Side-chain replacements in a minibinder against a response regulatory domain

The target is a response regulatory domain-containing protein from an unclassified member of Candidatus Omnitrophota, and the sequence used may represent a single domain. The site is a largely helical surface that combines exposed nonpolar side chains with polar and acidic ones.

Target sequence: MRKILIIDDEVGVIRYYKKLLESEGYSVLTAKNAAEGNMAMLTARDIDLIMLDINMPQVDGVYMWDVIQEYNDKLKVLIFSVRNIEEQKRYLPLATDYFDKSQSVEILLNKVSSLLGSKKPETMRASS

Starting binder, 63 residues: MSEEERKKLREIIELAEEYTREYRELFERAEKLPGEEREHMERVIRKSRGVAFLGLEKALEAL

Modelled complex:
């Protein structure tokens, strides 16, 4: 089971995306700030994707990005923000991919699936 | 200091104590790794600790 860490300071946002991704078969850890995100990453050690919000109070996503890169510069990082993609790329140009929260959920799921390369999807669902 | 500010200060202090314990455990785990891998993980842990306490410092400044 692929494991995703969501780092976002907005509880409602975290809860929404966690439920969405769990319904697609992912294991999801959540963190409301950079410190929790770093702790989860270093404790779990099997994170396959980090979804990183760049609009967090006190310590923004750039500081978290620096820790992630020191830990494992091959770790996939999807920036997800209310800011448009161009602005996200200006903040963190080397992230694996970007998602604008105003876009549809289907776009997010396609990006996540593409980044993680599901090991089970010879079939879409058990009933199909 | 308002009651709300006192509550936030207590939360910051509790987090600092929690981070101290958690980072100690992470360093203890890293010490069990072989040479180069240990040094790498210790660098990551130090950087992570720096970010964590920077967040607490900024939270304190906002009071």
């Amino acid at each position: 089971m692929r494991k995703i860490l969501i780092i976002d300071d907005e509880v409602g946002v975290i809860r929404y995306y966690k439920k969405l991704l769990e319904s697609e078969g992912y294991s999801v850890l959540t963190a409301k700030n950079a410190a929790e995100g770093n702790m989860a990453m270093l404790t779990a050690r099997d994170i396959d994707l980090i979804m990183l919000d760049i609009n967090m109070p006190q310590v923004d996503g750039v500081y978290m990005w620096d820790v992630i890169q020191e830990y494992n510069d091959k770790l996939k990082v999807l920036i997800f923000s209310v800011r448009n993609i161009e602005e996200q790329k200006r903040y963190l140009p080397l992230a694996t991919d970007y998602f604008d929260k105003s876009q549809s959920v289907e776009i997010l799921l396609n990006k996540v699936s593409s980044l993680l390369g599901s090991k089970k999807p010879e079939t879409m669902r058990a009933s199909s | 200091m308002s009651e709300e500010e006192r509550k936030k200060l207590r939360e910051i202090i509790e987090l600092a104590e929690e981070y101290t314990r958690e980072y100690r455990e992470l360093f203890e785990r890293a010490e069990k790794l072989p040479g180069e891998e240990r040094e790498h993980m210790e660098r990551v842990i130090r950087k992570s600790r720096g970010v964590a306490f920077l967040g607490l410092e900024k939270a304190l400044e906002a009071l």

All structures and effects on binding described here are computed predictions rather than measurements. Helix 1 of the starting binder lies against target A35, M39 and L42, while helix 2 runs from target E70 and Y71 past Y63 to the loop bearing Q58 and V59. Each mutant is made from, and compared with, the best design so far, called the current lead.

Mutant 1 carries E22→Q and S48→A. Binder E22, in helix 1, rests on target M39, and S48, in helix 2, on target N38. Here the pair raises predicted binding, and the mutant becomes the current lead. Both new residues keep these contacts, although binder H40 loses its hydrogen bond to the target Y71 backbone and binder V51 leaves target V67. Less polar side chains may be easier to bury here, but neither replacement is tested alone.

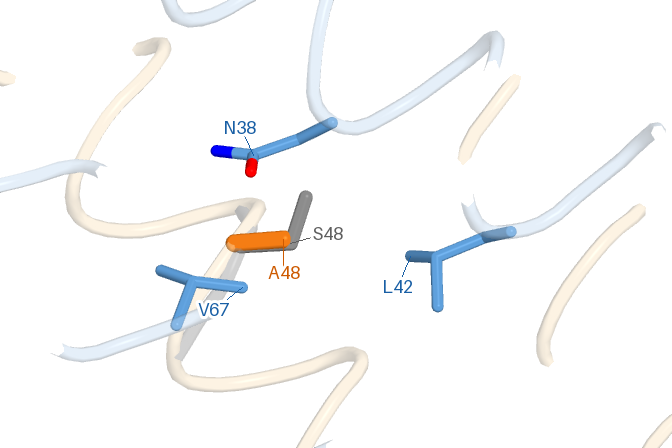
Binder S48→A, with the old side chain in gray, the new one in orange, and target N38, L42 and V67 in blue. These views use one predicted model apiece and draw its polar contacts as dashes; the text follows the consensus of the predictions, so the two can differ.

Mutant 2 carries Q22→D, K47→E and G55→D. Binder Q22 touches target M39, K47 lies along target D66, V67 and E70 with a salt bridge to the last, and G55 grazes target Q58. The combination is likely a large setback for predicted binding and is dropped. No reliable bound arrangement emerges. Repulsion between binder E47 and the acidic target pair is a plausible cause, although either aspartate may contribute.

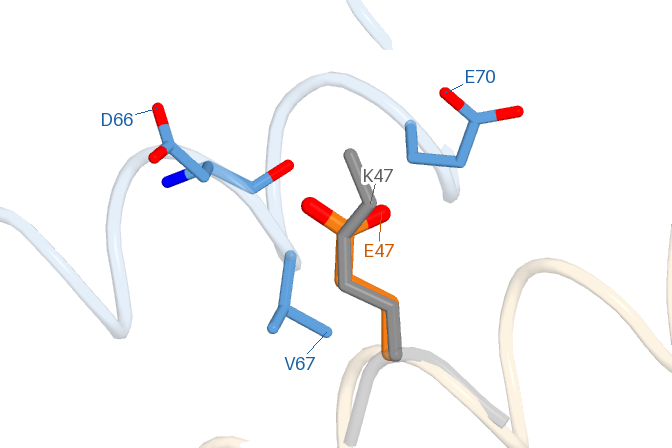
Binder K47→E, laid onto the lead's pose, beside target D66, V67 and E70.

Mutant 3 carries Y23→F and K47→I. Binder Y23 lies against target M39, and K47 spans target D66, V67 and E70. The modelled interface is likely worse than that of the current lead, which stands. F23 still meets target M39, but I47 keeps only an uncharged contact with target E70. The missing salt bridge may outweigh new contacts from binder Y19 to target M39 and from binder R29 to the target T43 backbone.

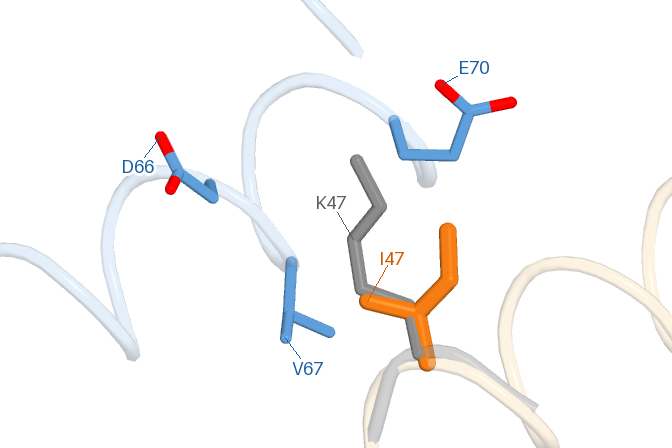
Binder K47→I with target D66, V67 and E70.

Mutant 4 carries R29→M and R43→T. Binder R29 sits near the similarly charged target R45, and binder R43 forms a salt bridge with target E70. With these replacements the binder is predicted to bind about as before, and neither is kept. M29 only brushes target R45, while T43 rests against target E70. Relief of a repulsion may offset the loss of an attraction, or both may matter little.

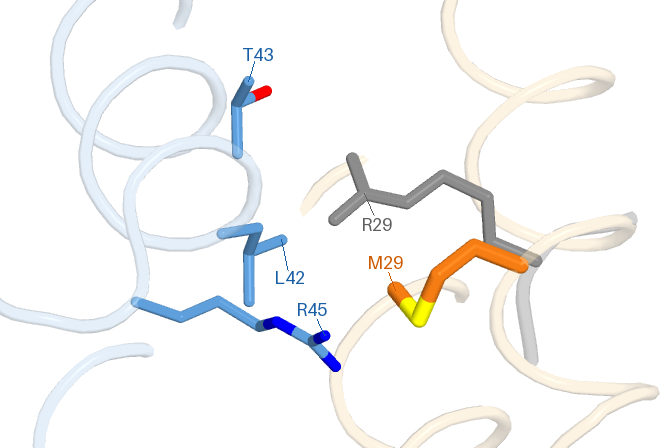
Binder R29→M with target L42, T43 and R45.

Mutant 5 carries I45→L and K58→R, both in helix 2. Binder I45 has no persistent target contact, and K58 leans on target Q58. Here the replacements raise predicted binding, and both pass into the current lead. L45 reaches target L42, and R58 adds hydrogen bonds to target Y63 and the target Q58 backbone. Binder R29 also no longer sits close to target R45. Leucine's different branching and arginine's multiple hydrogen-bond donors could each improve the fit.

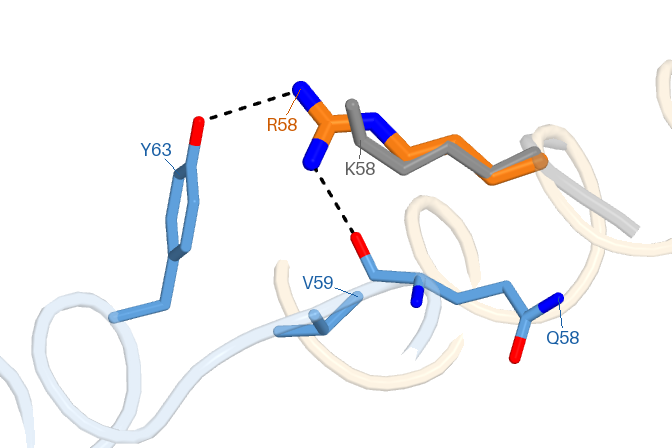
Binder K58→R with target Q58, V59 and Y63.

Mutant 6 carries Y23→L and L26→V in helix 1. Both original residues cover target M39, and L26 also touches target L42. The pair is predicted to be a large setback and is discarded. L23 scarcely reaches either target residue, and V26 has no lasting contact. Binder Y19 and K47 gain contacts, but the K47 salt bridge to target E70 and the R58 hydrogen bond to target Y63 disappear. The smaller side chains probably leave the nonpolar patch poorly covered.

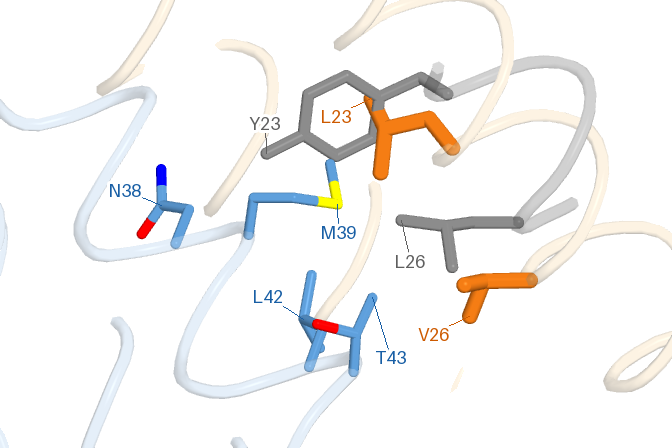
Binder Y23→L and L26→V with target N38, M39, L42 and T43.

Mutant 7 carries Q22→E, V44→A and V51→Q. Binder Q22 contacts target M39, V44 contacts target E70 and Y71, and V51 contacts target Y63. The computed interface is likely far worse than that of the current lead, so the mutant is set aside. All three positions keep their partners, and Q51 adds hydrogen bonds to target N38 and the Y63 backbone. However, binder Y19 leaves target A35, and binder H40 and K47 each lose a contact with target E70. The new bonds may not repay the cost of burying an amide and shrinking residue 44.

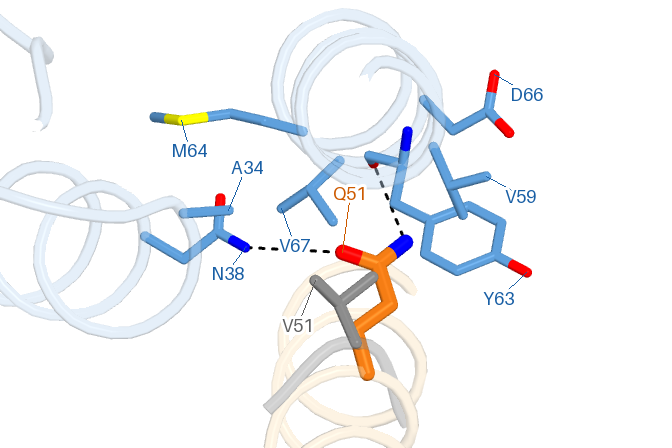
Binder V51→Q among target residues including N38, Y63 and V67.

Mutant 8 carries R6→E, E18→R and E31→A. None of these helix 1 residues touches the target consistently. The replacements make the binder bind better in the prediction, and all three join the current lead. R18 forms a salt bridge with target E36, whereas E6 and A31 remain out of contact. Charge complementarity at position 18 is the most visible explanation, but its share is not isolated.

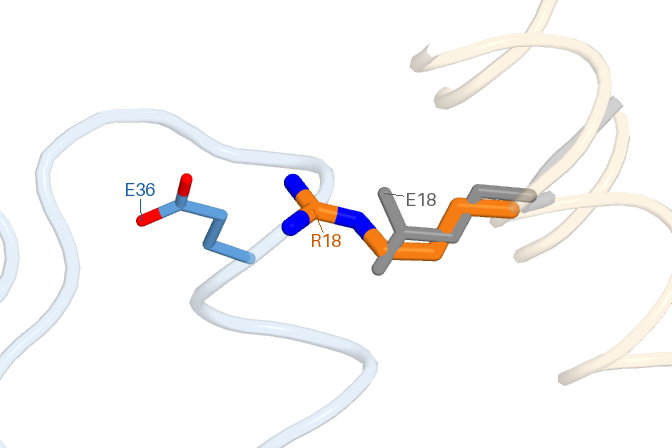
Binder E18→R with target E36.

Mutant 9 carries A52→G and L54→Q in helix 2. Binder A52 lightly touches target A35, and L54 nestles against target V59 and Y63. The pair is likely a severe setback for modelled binding and is not retained. The binder can no longer be placed with confidence. Glycine may loosen the helix, and glutamine may suit the nonpolar patch less well than leucine.

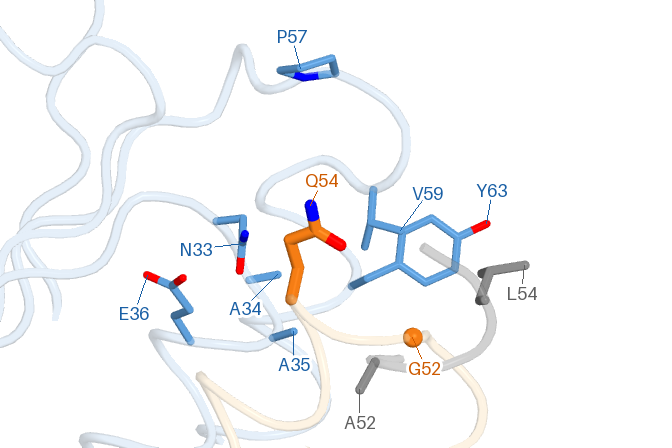
Binder L54→Q and A52→G, laid onto the lead's pose, near target A35, V59 and Y63.

Mutant 10 carries R43→L and A48→E. Binder R43 pairs with target E70, and A48 sits against target N38. The predicted interface is likely far worse than that of the current lead, which is kept. The complex is too uncertain for contacts to be assigned. Because mutant 4 tolerates losing R43, suspicion falls mainly on a large, charged glutamate in a space previously filled by serine or alanine.

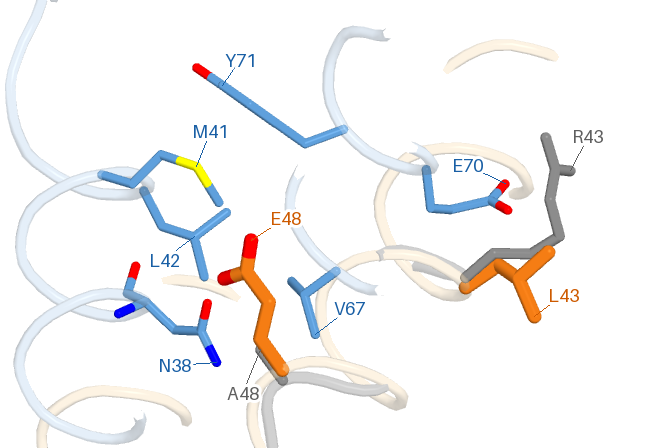
Binder A48→E and R43→L, laid onto the lead's pose, near target N38, L42, V67 and E70.

Mutant 11 carries E3→P, E25→A and G55→E. Binder E3 and E25 make no regular target contact, and G55 skims target Q58 and V59. Here the replacements keep predicted binding steady and are not adopted. E55 lies against target N33, A35 and V59 and hydrogen-bonds to the backbone of target A34 and A35. Binder R18 loses its salt bridge to target E36, so gain and loss may cancel, or both may be small.

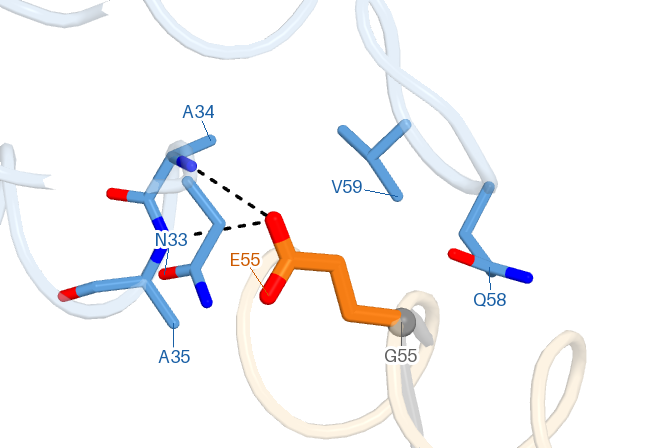
Binder G55→E with target N33, A34, A35, Q58 and V59.

Mutant 12 carries E14→R and G55→E. Binder E14 lies outside the interface, and G55 is at the edge of target Q58 and V59. The pair is likely a wash for predicted binding, and the current lead is unchanged. E55 touches target N33 and V59 without the backbone hydrogen bonds, and the binder R18 salt bridge survives. The extra packing alone appears to add little.

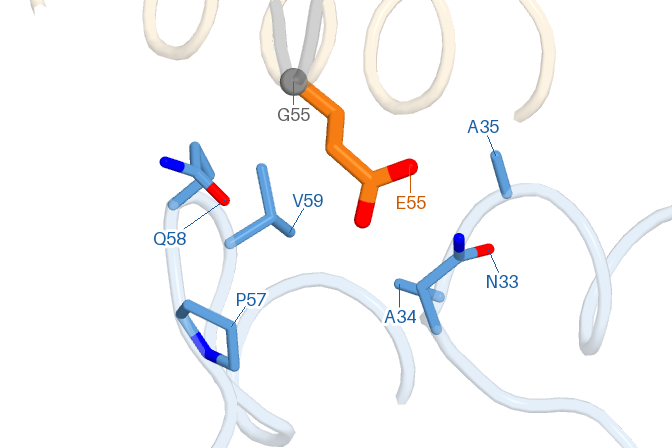
Binder G55→E among target residues including N33, A35 and V59.

Mutant 13 carries Y23→D and M41→R. Binder Y23 covers target M39, and binder M41 rests on target Y71. With these replacements the binder is expected to bind far worse, and both are rejected. D23 loses its hold on the target, R41 only grazes target L42 and Y71, and the binder K47 salt bridge to target E70 breaks. Charged groups are probably poor substitutes for broad nonpolar contact at one or both positions.

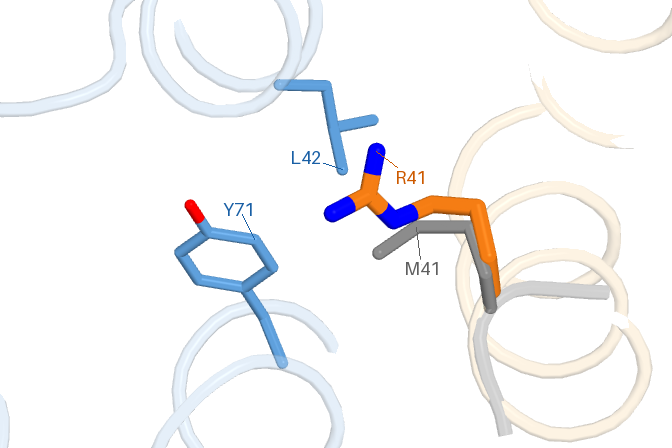
Binder M41→R with target L42 and Y71.

Mutant 14 carries E3→P and G55→E. Binder E3, near the amino terminus, has no stable target partner, and G55 just reaches target Q58 and V59. Here the pair keeps computed binding steady and is not carried forward. As in mutant 11, E55 bonds to the backbone of target A34 and A35 while binder R18 parts from target E36. The match suggests that E25→A, omitted here, has little effect.

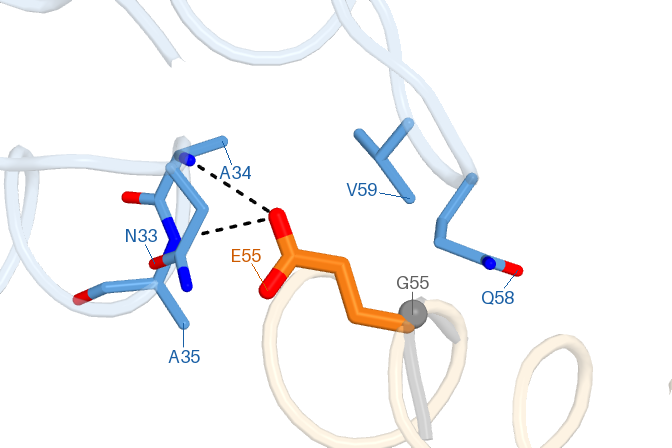
Binder G55→E beside target N33, A34, A35, Q58 and V59.

Mutant 15 carries K7→R, E14→R and G55→E. Of the original residues, only G55 touches the target, faintly, at Q58 and V59. The modelled interface is likely about equal to that of the current lead, which remains in place. E55 meets target N33 and V59 and bonds to the target A34 backbone. Binder A59 gains contact with target Q58, and the binder R18 salt bridge is lost. Neither new arginine engages the target, consistent with a neutral surface change.

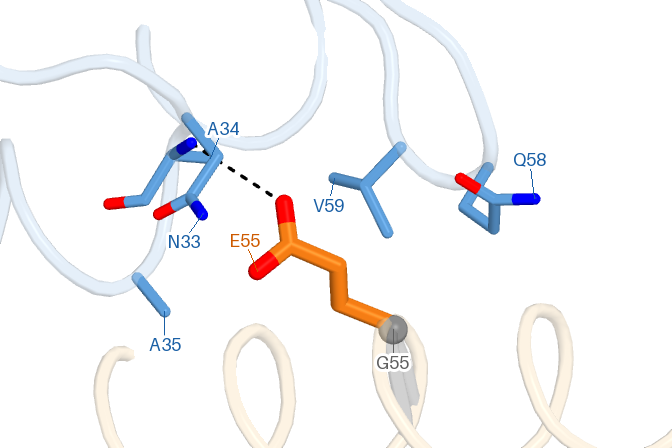
Binder G55→E near target N33, A34, A35, Q58 and V59.

Mutant 16 carries V44→I and L54→Y. Binder V44 fits against target E70 and Y71, and L54 against target V59 and Y63. The replacements are predicted to make the binder bind far worse and are dropped. Both larger residues keep their partners, and binder R43 gains packing against target E70. However, binder M41 separates from target Y71, and R58 loses its hydrogen bond to target Y63. Added bulk may displace these neighbours along helix 2.

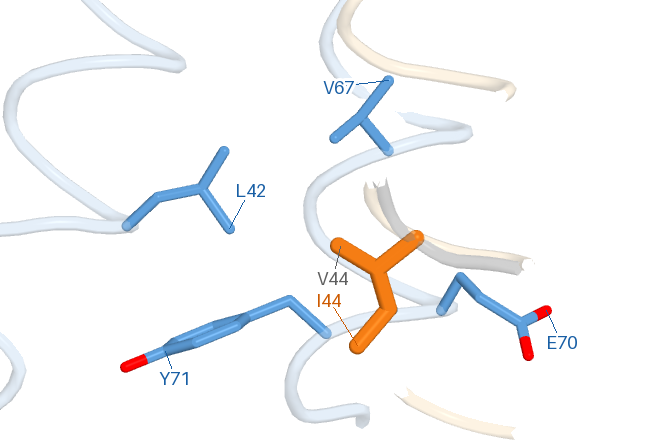
Binder V44→I with target L42, V67, E70 and Y71.

Mutant 17 carries R43→A, V44→E and V51→I. Binder R43 pairs with target E70, V44 touches target E70 and Y71, and V51 touches target Y63. Here the replacements sharply lower predicted binding, and the current lead stands. No dependable placement is found. Removing a positive charge while adding a negative one beside target E70 is a likely cause, although the larger I51 may also interfere.

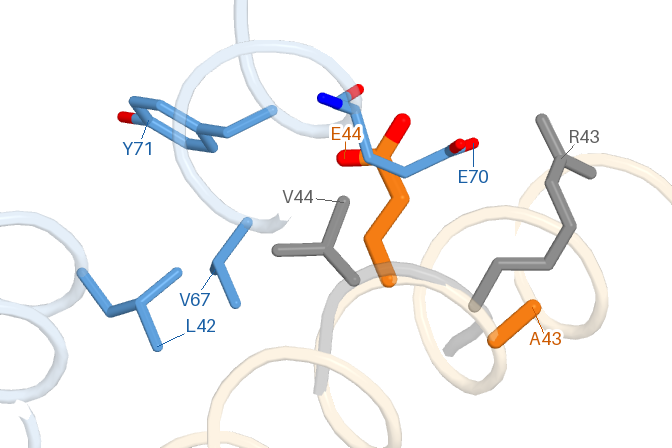
Binder V44→E and R43→A, laid onto the lead's pose, near target L42, V67, E70 and Y71.

Mutant 18 carries E25→A, G55→E and E57→D. Binder E25 and E57 have no sustained target contact, and G55 brushes target Q58 and V59. The set is predicted to be a wash and is not kept. E55 again contacts target N33, V59 and the A34 backbone, binder R18 loses target E36, and A25 and D57 stay clear. Glutamate at position 55 thus seems tolerated without being useful.

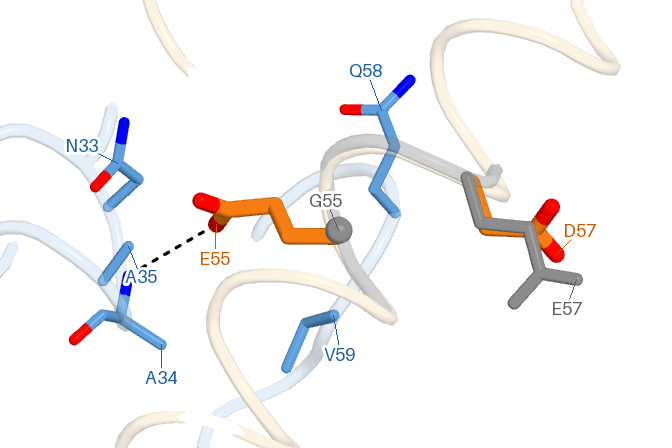
Binder G55→E and E57→D with target N33, A34, A35, Q58 and V59.

The best design overall is mutant 8, which accumulates R6→E, E18→R, E22→Q, E31→A, I45→L, S48→A and K58→R. It is predicted to bind far better than the starting binder, and its interface is modelled with confidence.

Final sequence: MSEEEEKKLREIIELAERYTRQYRELFERAAKLPGEEREHMERVLRKARGVAFLGLERALEAL

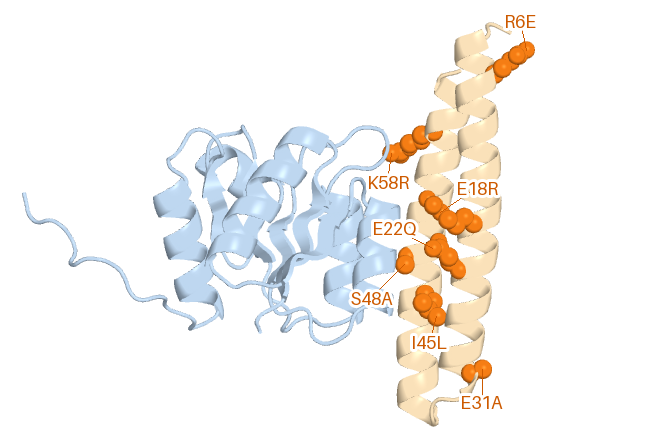
The final complex, with the target in pale blue, the binder in pale orange and the side chains that differ from the start as orange spheres.

The predictions favor a closely fitted nonpolar centre, although every preference is inferred from replacements made in groups. On helix 1, an aromatic residue at 23 and leucine at 26 cover target M39 and L42, beside a neutral Q22. On helix 2, M41 and V44 meet target Y71, L45 reaches target L42, a small A48 faces target N38, and V51 and L54 cover target Y63.

Around this centre, the predictions favor basic side chains: K47 against target D66 and E70, and R58 hydrogen-bonded to target Q58 and Y63. Binder R18 and R43 also complement target acids, but some mutants lose either salt bridge at no net predicted cost. The changes to avoid are acids at binder positions 44, 47 and 48, smaller or charged residues at 23, 26 and 41, polar residues at 51 and 54, and altered bulk at 44 and 54.